# Editing a minibinder against a protein adenylyltransferase

The target is a protein adenylyltransferase, or possibly one domain of it. The binder is an 85-residue helical miniprotein.

Target sequence: MMKFNEIKQMLAEHKQELKDKFRVKEIGVFGSYIRGKETEKSDVDMLVEFYGPPGWEFIDLEDYLSNLIGVKVDLVMKTALKPRIGKHILREVQYI

Starting binder: SLEEIYRDLLEEVLEVVDEEDEEMIDELTRVFISFGLPEARAGSYAMVLYNAVSEQPDPEARRRAVKLVVANLAPRILRRRRRRQ

The target's site combines a hydrophobic patch (Trp56, Phe58, Ile59, Val76, Met77, Ala80) with acidic residues (Asp43, Glu62, Asp63, Asp74), and faces mainly the binder's helices 3 and 4. All structures and binding outcomes here are computed predictions, not assay measurements. Each round edits the working design, meaning the best so far, and is compared with it.

## 1. p.Arg83Gln

The edit p.Arg83Gln scores level with the working design and is not kept. On binder helix 4, Arg83 forms a salt bridge with target Asp43, whereas neutral glutamine only grazes target Lys41 and Asp43. Binder Arg79 also loses its bridge to target Asp74. Both ion pairs appear dispensable.

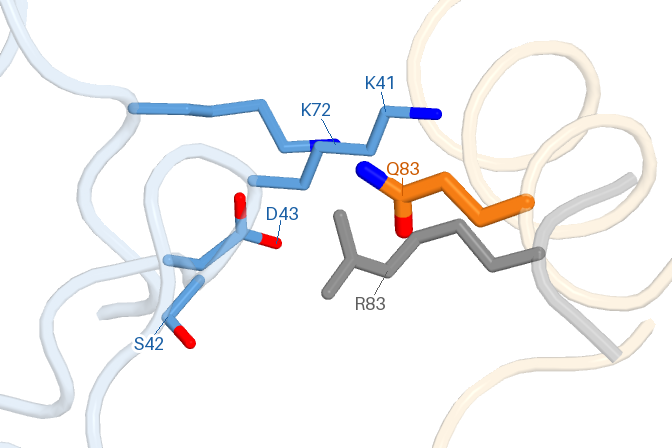
The edit p.Arg83Gln near target Lys41, Ser42, Asp43 and Lys72, with the old side chain gray, the new one orange and target residues blue. Only one of the repeated predictions is pictured each time, with dashes for its possible hydrogen bonds; the text follows the consensus of the predictions, so the two can differ.

## 2. p.Met47Glu

With p.Met47Glu, predicted binding is essentially unchanged, so methionine stays. Both side chains reach from helix 3 to target Met77 and Ala80, though the bridge from binder Arg79 to target Asp74 drops out. Glutamate's methylene groups may supply enough nonpolar contact.

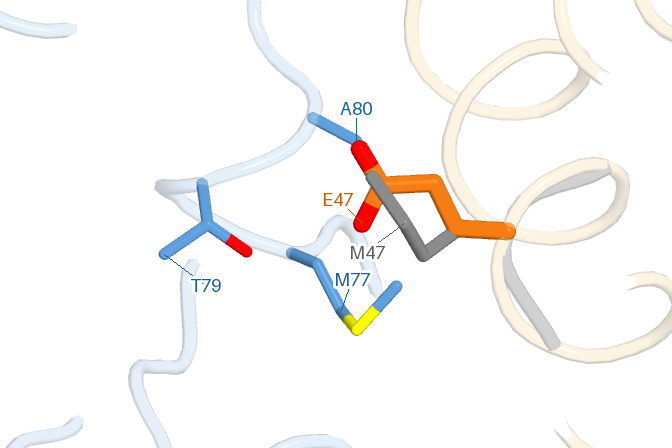
The edit p.Met47Glu beside target Met77, Thr79 and Ala80.

## 3. p.Arg79Asn

The edit p.Arg79Asn is expected neither to help nor to hurt, and is set aside. Arg79, on helix 4, pairs with target Asp43 and Asp74 and lies against target Lys72. Asparagine holds no lasting contact, and binder Arg41 now sits near the like-charged target Lys72. Competition from water may limit what the lost bridges were worth.

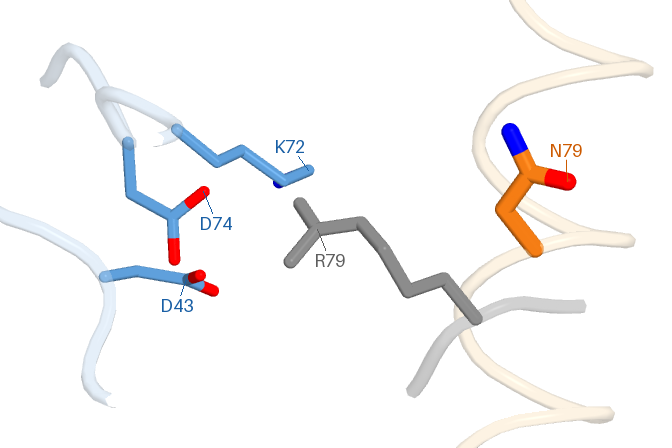
The edit p.Arg79Asn with target Asp43, Lys72 and Asp74.

## 4. p.Ala65Tyr

After p.Ala65Tyr the design scores about as before, so alanine remains. This helix 4 alanine brushes target Trp56, but the larger ring finds no stable partner. Elsewhere, binder Glu39 pairs with target Arg84 and binder Arg76 settles against target Glu62, without evident benefit.

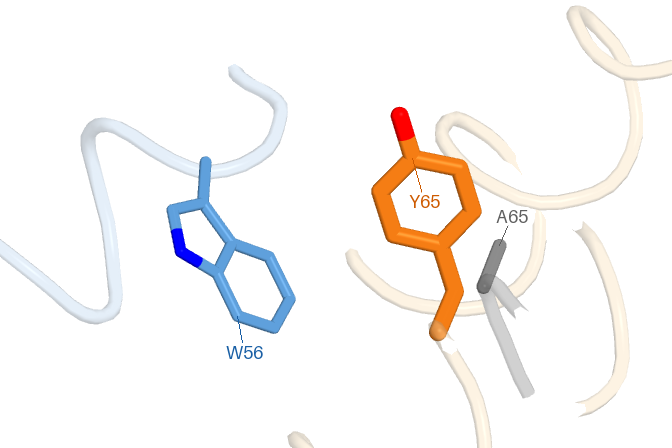
The edit p.Ala65Tyr near target Trp56.

## 5. p.Ala65Ile

The edit p.Ala65Ile makes no appreciable difference and is dropped. Isoleucine likewise trades alanine's faint touch on target Trp56 for no persistent contact, while binder Arg76 again meets target Glu62. Extra bulk here seems to miss the target.

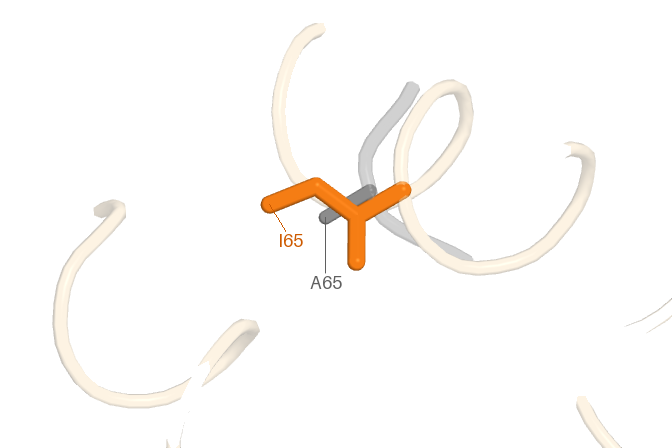
The edit p.Ala65Ile, with no target residue close enough to draw.

## 6. p.Gly43Tyr

The edit p.Gly43Tyr is expected to hurt and is rejected. Glycine on helix 3 only skims target Ala80, while tyrosine rests against it. Binder Arg41 and Arg76 gain contact with target Val76 and Glu62 respectively, but binder Asp26 loses its salt bridge to target Lys82. The ring may be too bulky, shifting the fit despite the added contacts.

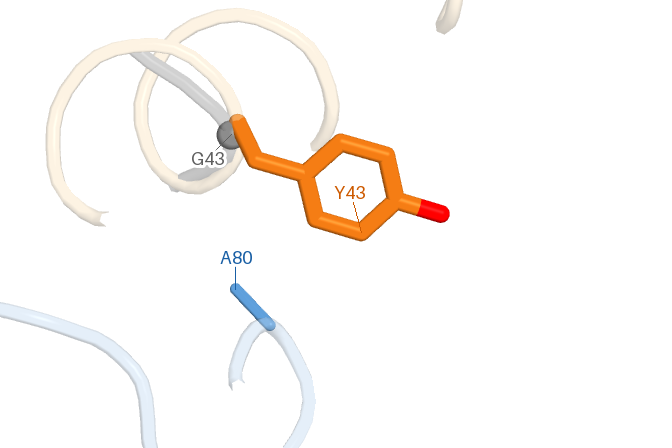
The edit p.Gly43Tyr beside target Ala80.

## 7. p.Leu68Ile

Little changes in the prediction with p.Leu68Ile, and leucine is retained. Either isomer leans from helix 4 onto target Trp56, suggesting that branching matters little here. Binder Arg76 gains contact with target Glu62, and binder Arg79 lets go of target Asp74.

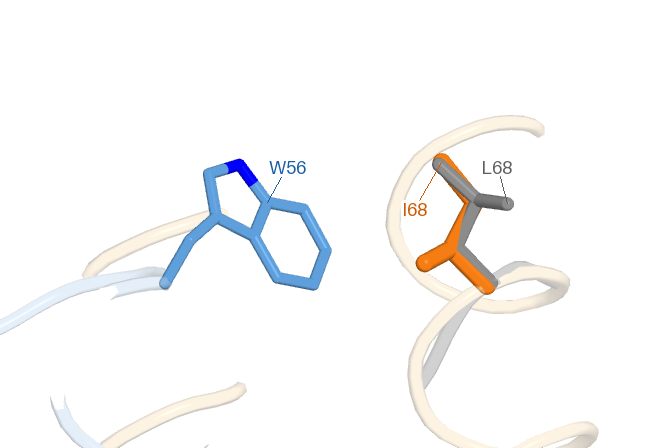
The edit p.Leu68Ile beside target Trp56.

## 8. p.Ser44Arg

With p.Ser44Arg the design scores far below the working design and is discarded. Ser44, on helix 3, nestles against target Phe58 and Met77 and hydrogen-bonds to the Met77 backbone. The arginine variant cannot be placed reliably on the target, so its contacts are unknown. A long, charged side chain probably cannot fit this snug, largely nonpolar spot.

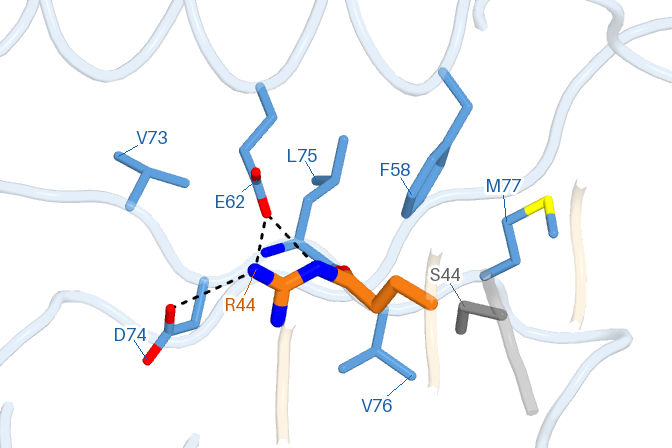
The edit p.Ser44Arg with target Phe58, Glu62 and Val73 through Met77.

## 9. p.Arg41Gln

The edit p.Arg41Gln ties with the working design, which stands. Arg41, on helix 3, forms salt bridges with target Glu62 and Asp74. Glutamine gives these up but still lies against Asp74 and hydrogen-bonds to it. Binder Arg80 also picks up a bridge to that aspartate, perhaps compensating.

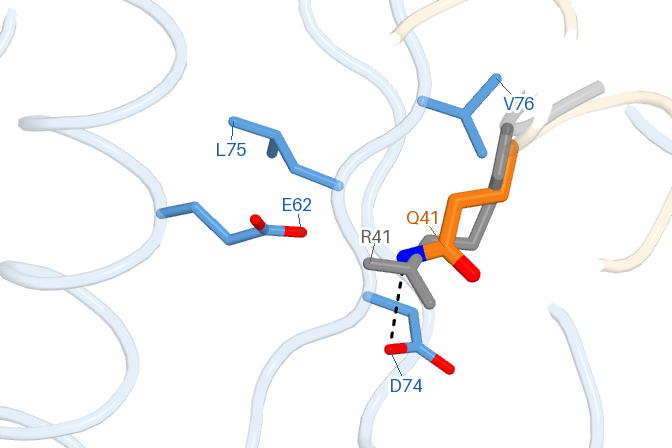
The edit p.Arg41Gln with target Glu62, Asp74, Leu75 and Val76.

## 10. p.Ala40Trp

The design carrying p.Ala40Trp scores below the working design, so alanine stays. Both residues contact target Val76 from helix 3, so the indole gains no new partner. Binder Arg79 loses target Asp74, but that also happened harmlessly in earlier rounds. Crowding is plausible, though the contacts do not establish it.

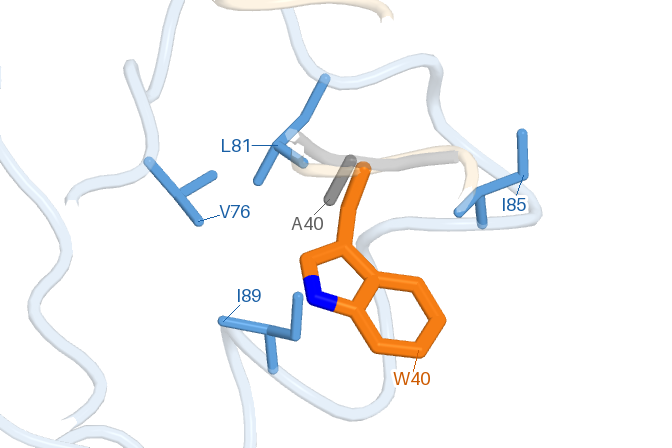
The edit p.Ala40Trp with target Val76, Leu81, Ile85 and Ile89.

## 11. p.Ala52Ile

With p.Ala52Ile the design scores far above the working design and replaces it. Alanine on helix 3 has no consistent target contact, whereas isoleucine reaches target Gly55 and Trp56. Binder Val48 also gains Gly55, while binder Arg79 loses target Asp74. Glycine leaves its backbone accessible, and covering it and the neighboring tryptophan likely buries more nonpolar surface.

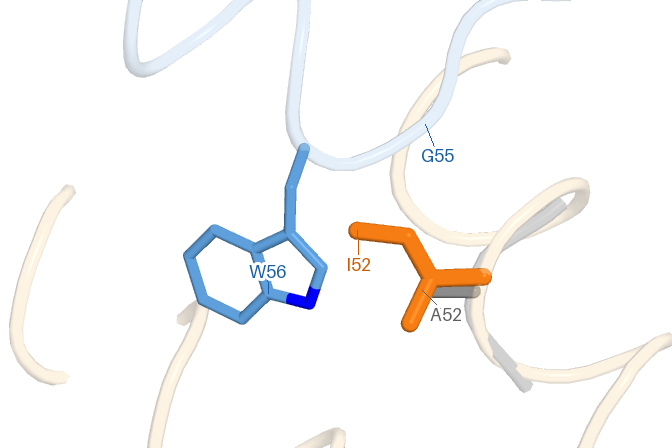
The edit p.Ala52Ile beside target Gly55 and Trp56.

## 12. p.Arg83Ala

Added to the Ile52 design, p.Arg83Ala is predicted to be neutral and is not adopted. Alanine loses the bridge to target Asp43 with nothing in its place, while binder Arg76 gains contact with target Glu62. As with glutamine, the charge at this helix end seems optional.

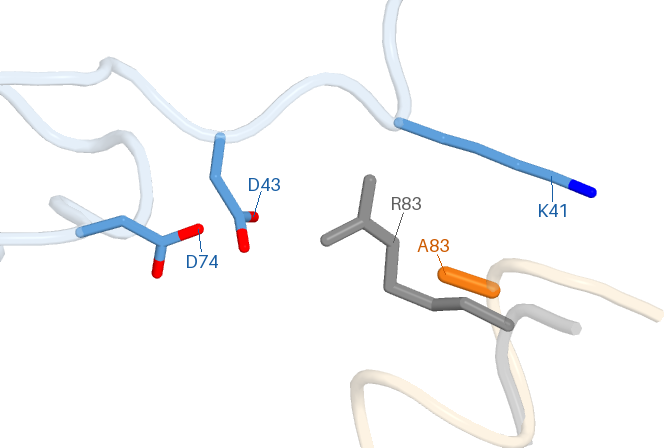
The edit p.Arg83Ala with target Lys41, Asp43 and Asp74.

## 13. p.Ile52Met

The edit p.Ile52Met scores on a par with the working design, so isoleucine remains. Methionine covers the same target Gly55 and Trp56. Binder Val48 loses target Ile59, and binder Arg83 gains a hydrogen bond to the target Lys41 backbone. Nonpolar reach appears to matter more at position 52 than exact shape.

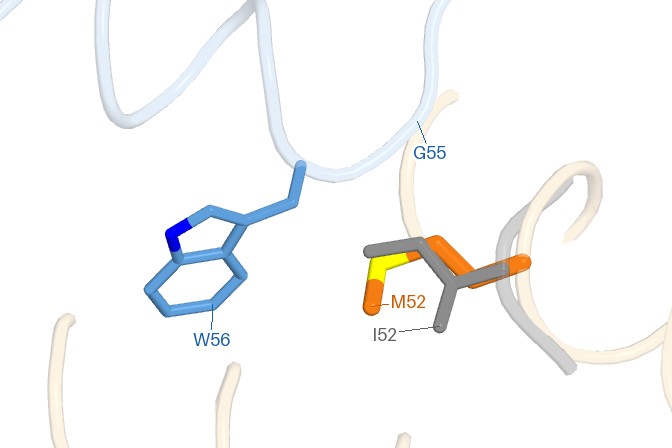
The edit p.Ile52Met beside target Gly55 and Trp56.

## 14. p.Leu68Met

No real change is expected from p.Leu68Met, and it is left out. Flexible methionine lies against target Trp56 as leucine does, which suggests a forgiving contact. Binder Arg76 again moves onto target Glu62.

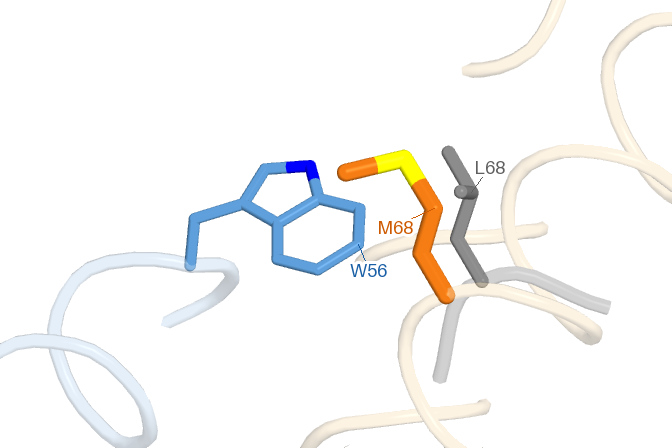
The edit p.Leu68Met beside target Trp56.

## 15. p.Leu68Glu

With p.Leu68Glu the design scores much the same, and leucine stays. Glutamate keeps the contact with target Trp56. Binder Tyr45 and Arg76 settle against target Glu62, and that arginine hydrogen-bonds to the target Val73 backbone. Since isoleucine, methionine and glutamate all serve, position 68 is probably partly exposed to water.

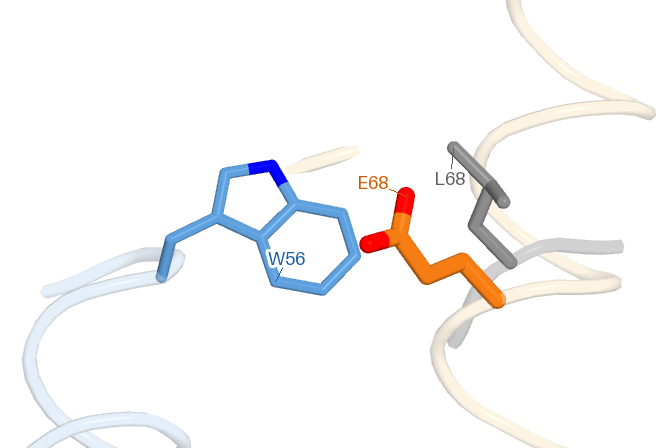
The edit p.Leu68Glu beside target Trp56.

## 16. p.Asn72His

The edit p.Asn72His is expected to help and joins the working design. Asparagine on helix 4 rests on target Ile59; histidine keeps that contact and adds hydrogen bonds to target Glu62 and Asp63. Binder Tyr45, Val48 and Ala65 gain packing against target Glu62, Met77 and Trp56 respectively, while binder Arg41 loses its bridge to Glu62. A ring with polar nitrogens plausibly suits this border between nonpolar and acidic surfaces.

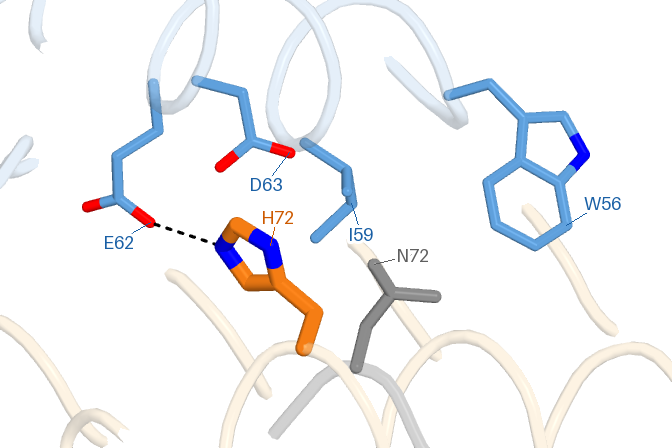
The edit p.Asn72His with target Trp56, Ile59, Glu62 and Asp63.

## What this target wants

The best design carries p.Ala52Ile/p.Asn72His, scores far above the starting binder, and has a confidently predicted interface.

Final binder: SLEEIYRDLLEEVLEVVDEEDEEMIDELTRVFISFGLPEARAGSYAMVLYNIVSEQPDPEARRRAVKLVVAHLAPRILRRRRRRQ

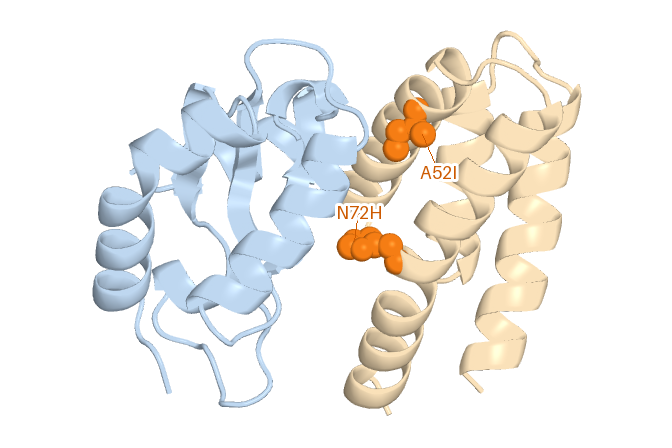
The whole final complex, with the target pale blue, the binder pale orange and side chains that differ from the start as orange spheres.

The predictions favor a sizeable nonpolar side chain, isoleucine or methionine, at binder position 52 over target Gly55 and Trp56. They also favor histidine at binder position 72, spanning target Ile59, Glu62 and Asp63.

Binder Tyr45, Val48 and Val69 cover the hydrophobic patch, Asn51 hydrogen-bonds to the target Pro54 backbone, and Arg76 pairs with target Glu62, Asp63 and Asp74. None of these binder residues was edited, so their importance is inferred from contacts alone.

The binder's positions 47, 65 and 68 tolerate the replacements tried, and its arginines at 41, 79 and 83 can each be replaced singly at little predicted cost. What the predictions disfavor is bulk where helix 3 runs close to the target: keep binder Ala40 and Gly43 small, and above all keep a compact residue such as serine at binder position 44, where it can hydrogen-bond to the target Met77 backbone.